Target, a CopG-family ribbon-helix-helix protein from Brevundimonas sp. SPF441: MSDKTHANVAARLPQSVIAGLKAEREALGLRSVSAVVERRLQRCVANGFAAGISRQPLSGSRVDLAFKRHFVDALKEIAKDQQADLGSLIYSATADLRAPSRLEGVSTRSHLSADLSGARAA

Starting binder, a nanobody of 124 residues: QVQLVESGGGLVQAGGSLRLSCAASRRGVTIIEMAWFRQAPGKEREFVAKISLLTGETTYGDSVKGRFTISRDNAEYLVYLQMDSLKPEDTAVYYCAAKIFIPGRPATDEYDYWGQGTQVTVSS

Predicted structure:
């Protein structure tokens, strides 16, 4: 069932993001956190990553996910073209679950974009 | 870069069937959606069908719904348009189009790359 139709992927995510994904799973009635993340990635790829593509944090907790194999293949091509890893695409799809730019740290860092005012077109 | 090559066009009698193919080759970009459009002489280009290469979801123009089927080869950027129950009104040049992933670009109805087209002629 999960072997030939799905592929395993992983990302490092902050605990607050993981908690937000679990809450979103429950609110949407989805069967898994994987389904939540896959849905978010599909929207980001189709509509753009509004906050850009950020490098996943080294200090994040490893989360194992499973997506449809065809979608993983597309994500790998995108990651290669963007000179990013797959975990960073996953992390970037959780932008609205991460703390906004904070007064405590003066700013939130992004490895690919610091402008949050809108999407950029090539 | 993307190159799109349509094939499978030709002359067919009304009520017949035809299958168009679009083969995409790409370098340095990822195609996320492919579509078919058509243009008959003296008319504006008309949307026919599209398929998401991310989800497999399909959408059809009203004039072809129920008669045409868009599909893809899972292993390649190869998209088909199966055209059944053809009518003289389906006579047109059929174009393949592709939309690529661009970081930060909002959703758009515009396609980034287009093929040269293939002629379909349906005789009565």
């Amino acid at each position: 069932m999960s072997d030939k139709t799905h592929a395993n992927v992983a990302a490092r995510l902050p605990q607050s993001v993981i908690a937000g994904l679990k809450a979103e799973r429950e609110a949407l009635g989805l069967r898994s956190v994987s389904a939540v993340v896959e849905r978010r990635l599909q929207r980001c790829v189709a509509n753009g990553f509004a906050a850009g593509i950020s490098r996943q944090p080294l200090s994040g907790s490893r989360v194992d996910l499973a997506f449809k194999r065809h979608f993983v293949d597309a994500l790998k091509e995108i990651a290669k073209d963007q000179q990013a890893d797959l975990g960073s695409l996953i992390y970037s799809a959780t932008a609205d679950l991460r703390a906004p730019s904070r007064l405590e740290g003066v700013s939130t860092r992004s490895h690919l974009s610091a402008d949050l005012s809108g999407a950029r077109a090539a | 870069q993307v190159q799109l090559v349509e094939s499978g066009g030709g002359l067919v009698q009304a009520g017949g069937s035809l299958r168009l193919s679009c083969a995409a080759s790409r370098r340095g970009v990822t195609i996320i959606e492919m579509a078919w459009f058509r243009q008959a002489p003296g008319k504006e280009r008309e949307f026919v069908a599209k398929i998401s290469l991310l989800t497999g979801e399909t959408t059809y123009g009203d004039s072809v719904k129920g008669r045409f089927t868009i599909s893809r080869d899972n292993a390649e950027y190869l998209v088909y348009l199966q055209m059944d129950s053809l009518k003289p009104e389906d006579t047109a040049v059929y174009y393949c189009a592709a939309k690529i992933f661009i970081p930060g670009r909002p959703a758009t109805d515009e396609y980034d790359y287009w093929g040269q087209g293939t002629q379909v002629t349906v005789s009565s």

The site on the target was largely helical, combining a hydrophobic patch (Val45, Phe71, Ile78 and the loop residue Phe49) with polar groups (Gln42, Glu77, Asp81 and Gln82). The nanobody's Ile32, Leu54 and Phe101 rested on the patch, while its Arg26, Thr30 and framework Tyr77 engaged the acidic residues. Numbering is sequential along each chain and follows no antibody scheme. Every structure and outcome below was computed, and none was measured in an assay.

Each design was made by mutating the incumbent, the best binder up to that point, and was compared with it.

## Design 1

The predicted affinity conferred by p.Arg26Asn, in CDR1, trailed that of the incumbent. Arg26 had lain against the target's Glu77 and formed a salt bridge with it. The mutant could not be placed reliably on the target, so its contacts were unknown. Asparagine is shorter and uncharged, and the loss of the ion pair was the likely cost. The starting binder was retained.

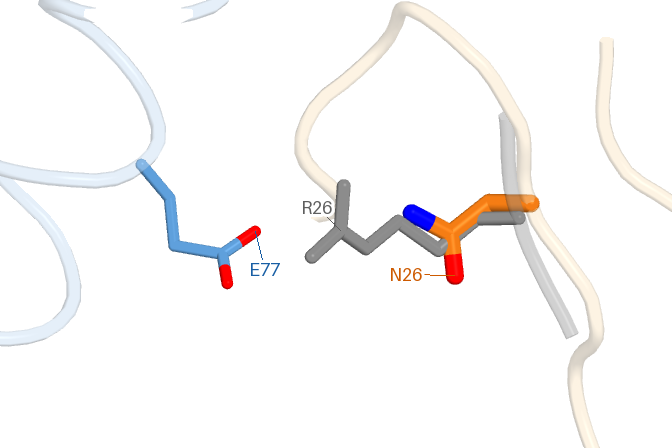
The p.Arg26Asn mutation near target Glu77, with the old side chain in gray, the new one in orange and the target in blue. Dashes in these pictures mark polar contacts in a single prediction; the discussion ignores those that don't recur across predictions.

## Design 2

When p.Leu54Arg/p.Pro106Ile was modeled, the complex was strongly destabilized, and no dependable binding geometry emerged. In CDR2, Leu54 had packed against target Val45 and Phe71, whereas Pro106 in CDR3 had only grazed target Asn47. A charged arginine would suit that nonpolar surface poorly, but removing the proline could also have loosened CDR3. The two effects were not separable, and neither mutation was kept.

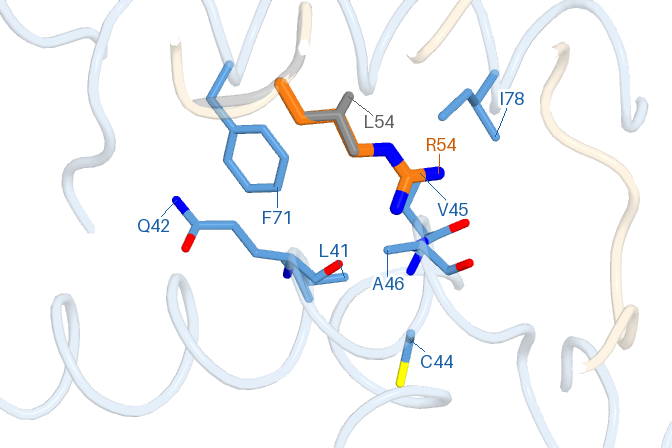
The p.Leu54Arg mutation, laid onto the incumbent's pose, among target residues including Val45, Phe71 and Ile78.

## Design 3

With p.Val29Lys/p.Leu54Tyr, the nanobody was predicted to bind far less readily, and its position became uncertain. Val29 in CDR1 had made only marginal contact with target Asp81, and a lysine near that acid was chemically plausible. Tyrosine, bulkier and more polar than leucine, may have fitted badly against target Val45 and Phe71, although it was not tested alone. The incumbent stood.

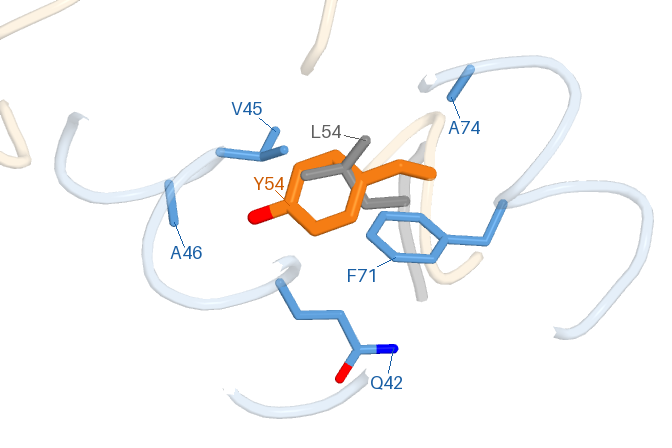
The p.Leu54Tyr mutation with target Gln42, Val45, Ala46, Phe71 and Ala74.

## Design 4

The computed affinity conferred by p.Ile102Leu, in CDR3, roughly equaled that of the incumbent. Ile102 had no consistent contact with the target, and the leucine merely brushed target Gly48. Elsewhere, the binder's Thr30 stopped packing against target Glu77. Exchanging similar side chains at a position that contributed little direct contact apparently mattered little, and isoleucine was kept.

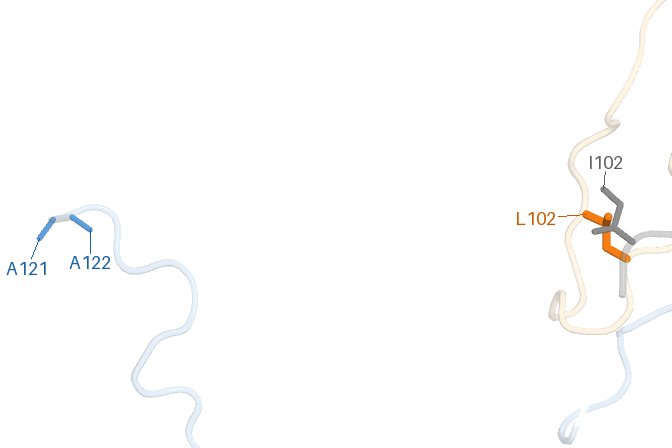
The p.Ile102Leu mutation with target Ala121 and Ala122.

## Design 5

Modeling p.Phe101Trp, also in CDR3, gave a greatly destabilized complex with no trustworthy arrangement of the chains. Phe101 had nestled among target Val45, Phe49, Ile78 and Gln82. Tryptophan preserved the aromatic character, so the result suggested a space that accommodated a phenyl ring but not the larger indole. The mutation was discarded.

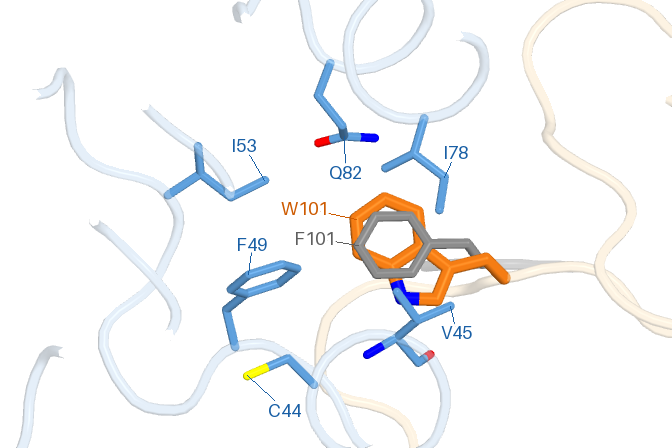
The p.Phe101Trp mutation among target residues including Val45, Phe49, Ile78 and Gln82.

## Design 6

Carrying p.Thr30Asn/p.Leu54Tyr, the nanobody was expected to bind much less readily and could not be positioned with confidence. Thr30 in CDR1 had packed against target Glu77 and Ile78 and hydrogen-bonded to Asp81 and the Ile78 backbone. Asparagine is also polar, but its different shape may have upset this network. The tyrosine again replaced the leucine that had covered target Val45 and Phe71. Its presence in two severe losses cast suspicion on it without proving it responsible, and the incumbent was unchanged.

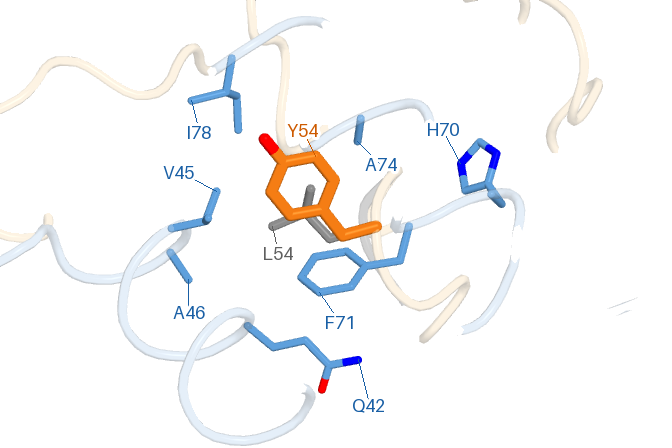
The p.Leu54Tyr mutation, superposed on the incumbent's pose, with target residues including Val45, His70 and Phe71.

## Design 7

The predicted affinity conferred by p.Pro103Leu/p.Ala107Leu, both in CDR3, far exceeded that of the incumbent. Pro103 had packed against target Gln82, and Leu103 kept that contact while reaching target Ile53. Ala107 had only skimmed target Ala46 and Asn47, whereas Leu107 packed on Ala46 and formed a backbone-to-backbone hydrogen bond with it. The binder's Phe101 also gained packing on target Gly48, whose backbone now hydrogen-bonded to that of the binder's Gly104.

Together, the leucines appeared to extend the hydrophobic contact and seat CDR3 along the target's main chain, although their individual shares were unknown. This design became the incumbent.

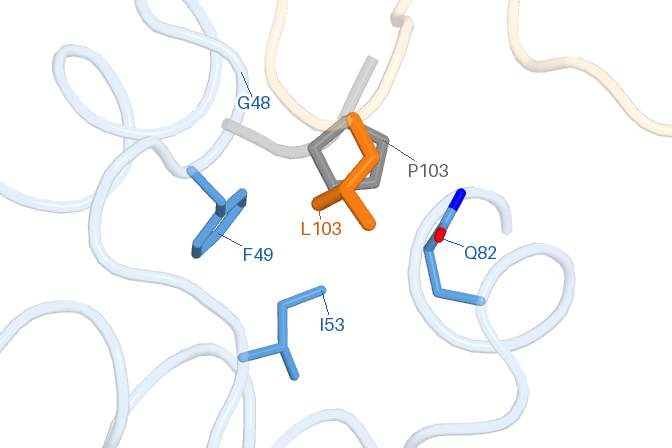
The p.Pro103Leu mutation with target Gly48, Phe49, Ile53 and Gln82.

## Design 8

When p.Leu53Tyr/p.Ile100Val was modeled, the complex was stabilized. The binder's residue 53, in CDR2, lightly touched target His70 and Ala74 both before and after, and residue 100, in CDR3, had no persistent target contact in either form. The binder's Thr30 gained a hydrogen bond to the backbone of target Glu77. Contacts at the mutated positions did not explain the gain, which may have reflected a small shift in the loops. Both mutations were carried forward.

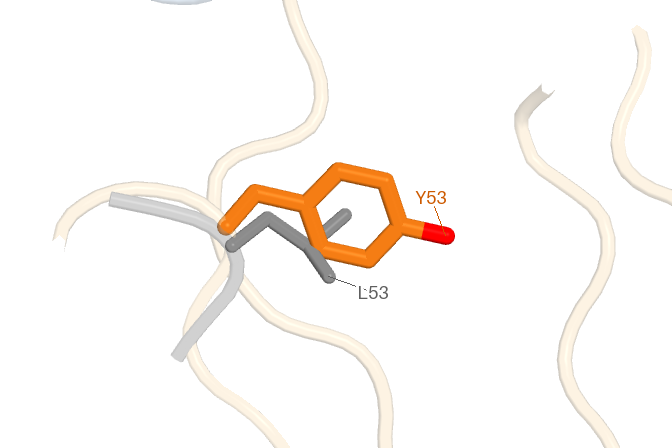
The p.Leu53Tyr mutation, with no target residue close enough to be drawn.

## Design 9

With p.Val29Leu/p.Leu107Arg, the nanobody was predicted to bind less readily. Residue 29 remained at the fringe of target Asp81. Arg107 only grazed target Ala46 and Asn47, giving up the packing and backbone hydrogen bond that Leu107 had made with Ala46. The binder's Arg26 also lost a salt bridge that it had by then formed with target Asp81, and new contacts from the binder's Leu54 and Thr55 to target Gln42 did not compensate. The contacts pointed toward position 107, although the mutations were not tested apart. Neither was adopted.

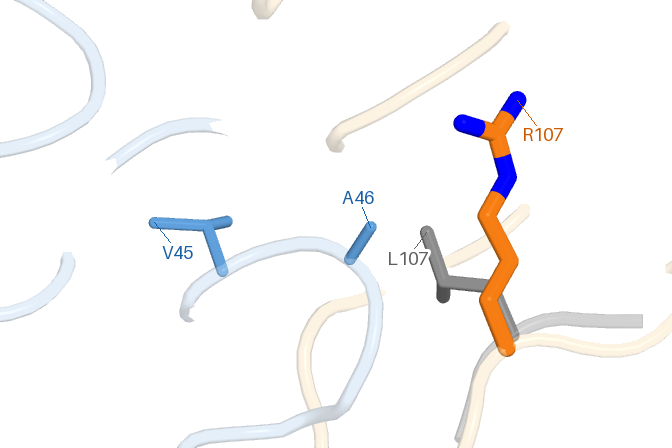
The p.Leu107Arg mutation with target Val45 and Ala46.

## Design 10

The computed affinity conferred by p.Thr30Leu/p.Leu103Ile fell short of the incumbent's. Leu30 packed on target Ala74 and Ile78 but made none of the threonine's hydrogen bonds to Asp81 or to the backbones of Glu77 and Ile78. Ile103 lay against target Gln82 instead of Ile53. The binder's Tyr77 lost its hold on target Glu77, and its Arg26 lost the bridge to Asp81, while CDR2 gained contacts with target Gln42 and Ala46. Added nonpolar contact seemed a poor exchange for the polar network, though either mutation could have contributed. The incumbent was retained.

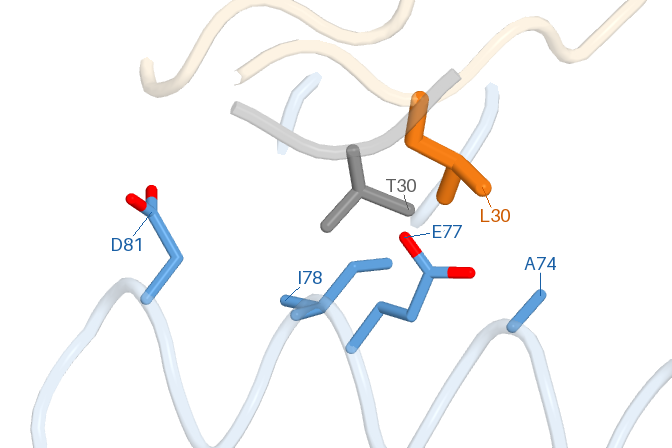
The p.Thr30Leu mutation with target Ala74, Glu77, Ile78 and Asp81.

## Design 11

In the model of p.Tyr53Trp/p.Gly104Asn, the complex was sharply destabilized. Trp53 stayed peripheral, brushing target His70 but no longer Ala74. Asn104 lacked the glycine's backbone hydrogen bond with target Gly48 and only skimmed target Phe49, Ala50 and Gly52. The binder's Leu103 gained packing on Phe49, but its Phe101 lost contact with Gly48 and its Thr30 lost the bond to the target's Ile78 backbone. Glycine may have allowed a close approach that a side chain hindered, although an effect of the tryptophan could not be excluded. Both were dropped.

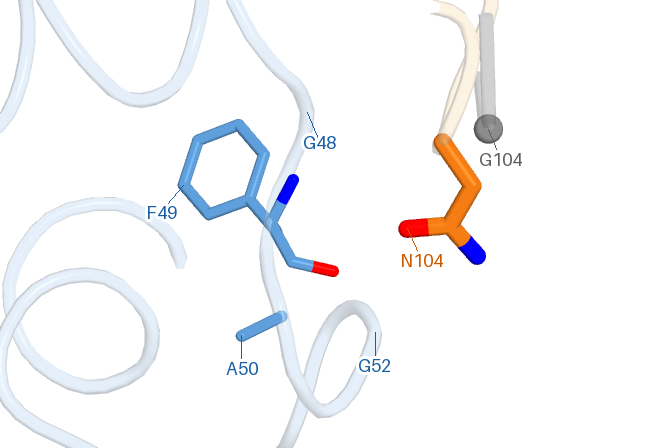
The p.Gly104Asn mutation with target Gly48, Phe49, Ala50 and Gly52.

## Design 12

Bearing p.Ile102Pro, the nanobody was expected to bind far less readily, and no reliable placement was found. Ile102 had only a glancing contact with target Gly48, and leucine had been tolerated here earlier. The cause therefore probably lay in the main chain: proline restricts backbone geometry and lacks an amide hydrogen, and it may have distorted CDR3 next to Phe101. Isoleucine remained.

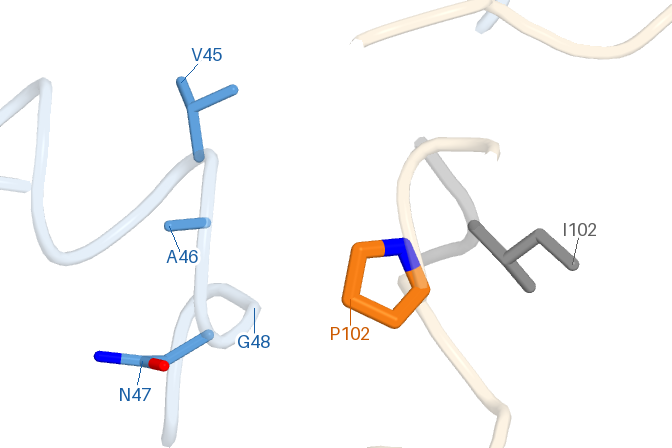
The p.Ile102Pro mutation with target Val45, Ala46, Asn47 and Gly48.

## Design 13

The predicted affinity conferred by p.Arg26Trp/p.Thr55Phe was below that of the incumbent. Arg26 had bridged to target Glu77 and Asp81, whereas Trp26 made no lasting contact. In CDR2, Phe55 packed on target Gln42 but lacked the backbone hydrogen bond that Thr55 had made to target His70. The binder's Tyr77 also disengaged from target Glu77. The result agreed with design 1 in suggesting a need for positive charge at position 26, although the phenylalanine may have shared the cost. The incumbent stood.

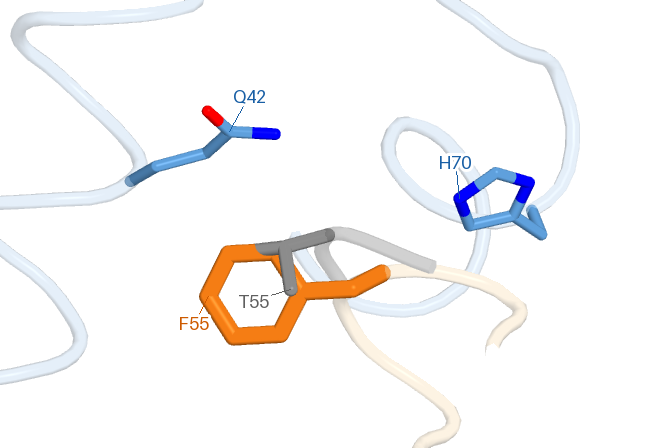
The p.Thr55Phe mutation with target Gln42 and His70.

## Design 14

When p.Pro106Ser was modeled, the complex was destabilized. Pro106 had lightly touched target Ala46, Asn47 and Gly48, and the serine still grazed Ala46 and Asn47. The binder's Arg105 even gained a backbone-to-backbone hydrogen bond with Gly48. These contacts offered little explanation, but the proline may have helped hold CDR3 in shape. It was kept.

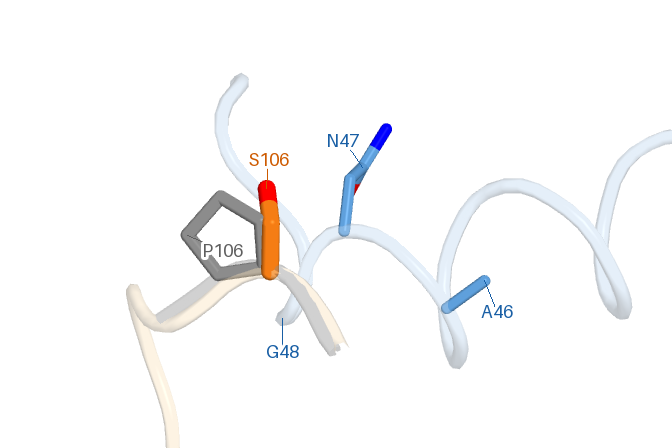
The p.Pro106Ser mutation with target Ala46, Asn47 and Gly48.

## Design 15

With p.Gly56His, in CDR2, the nanobody was predicted to bind more readily. Gly56 had reached target His70 through a backbone hydrogen bond alone. His56 both hydrogen-bonded to His70 and packed against it, so the imidazole ring probably added contact surface while preserving a polar link. The mutation was adopted.

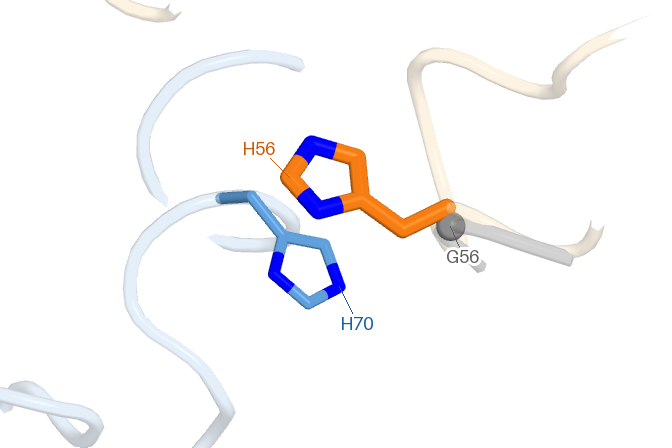
The p.Gly56His mutation with target His70.

## Final design and requirements of the site

The best design overall carried p.Leu53Tyr/p.Gly56His/p.Ile100Val/p.Pro103Leu/p.Ala107Leu. It was predicted to bind far better than the starting nanobody, with a confidently modeled interface.

Final sequence: QVQLVESGGGLVQAGGSLRLSCAASRRGVTIIEMAWFRQAPGKEREFVAKISYLTHETTYGDSVKGRFTISRDNAEYLVYLQMDSLKPEDTAVYYCAAKVFILGRPLTDEYDYWGQGTQVTVSS

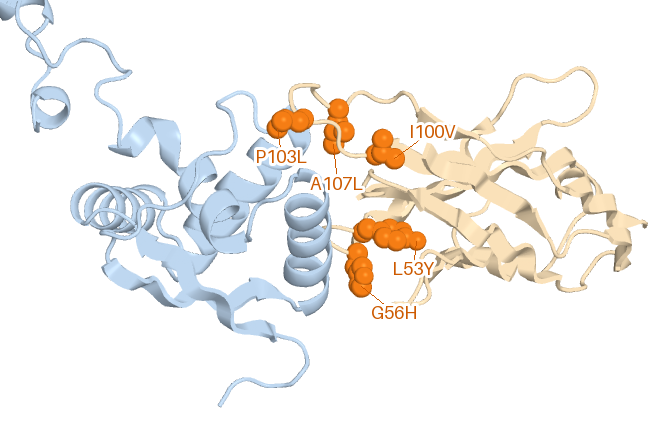
The whole final complex, with the target in pale blue, the binder in pale orange and the side chains that differ from the start as orange spheres.

The predictions favored a closely fitted hydrophobic center. The binder's Phe101 lay among target Val45, Gly48, Phe49, Ile78 and Gln82, its Leu54 met Gln42, Val45, Phe71 and Leu75, and its Ile32 rested on Val45. Leucines at binder positions 103 and 107, introduced together, extended this surface to target Ile53 and Ala46. Backbone hydrogen bonds from the binder's Gly104 and Leu107 to target Gly48 and Ala46 accompanied that packing.

Around this center, the predictions favored polar partners. The target's Glu77 and Asp81 were best matched by a positively charged Arg26 and a small, hydrogen-bonding Thr30 on the binder, with framework Tyr77 also engaging Glu77. Target His70 was suited by a histidine at binder position 56.

Single mutations argued against enlarging the binder's Phe101 to tryptophan, replacing Arg26 with neutral asparagine, placing proline at 102 or exchanging Pro106 for serine. Paired mutations argued, less conclusively, against bulky or charged residues at 54, replacement of Thr30, a side chain at 104 and arginine at 107.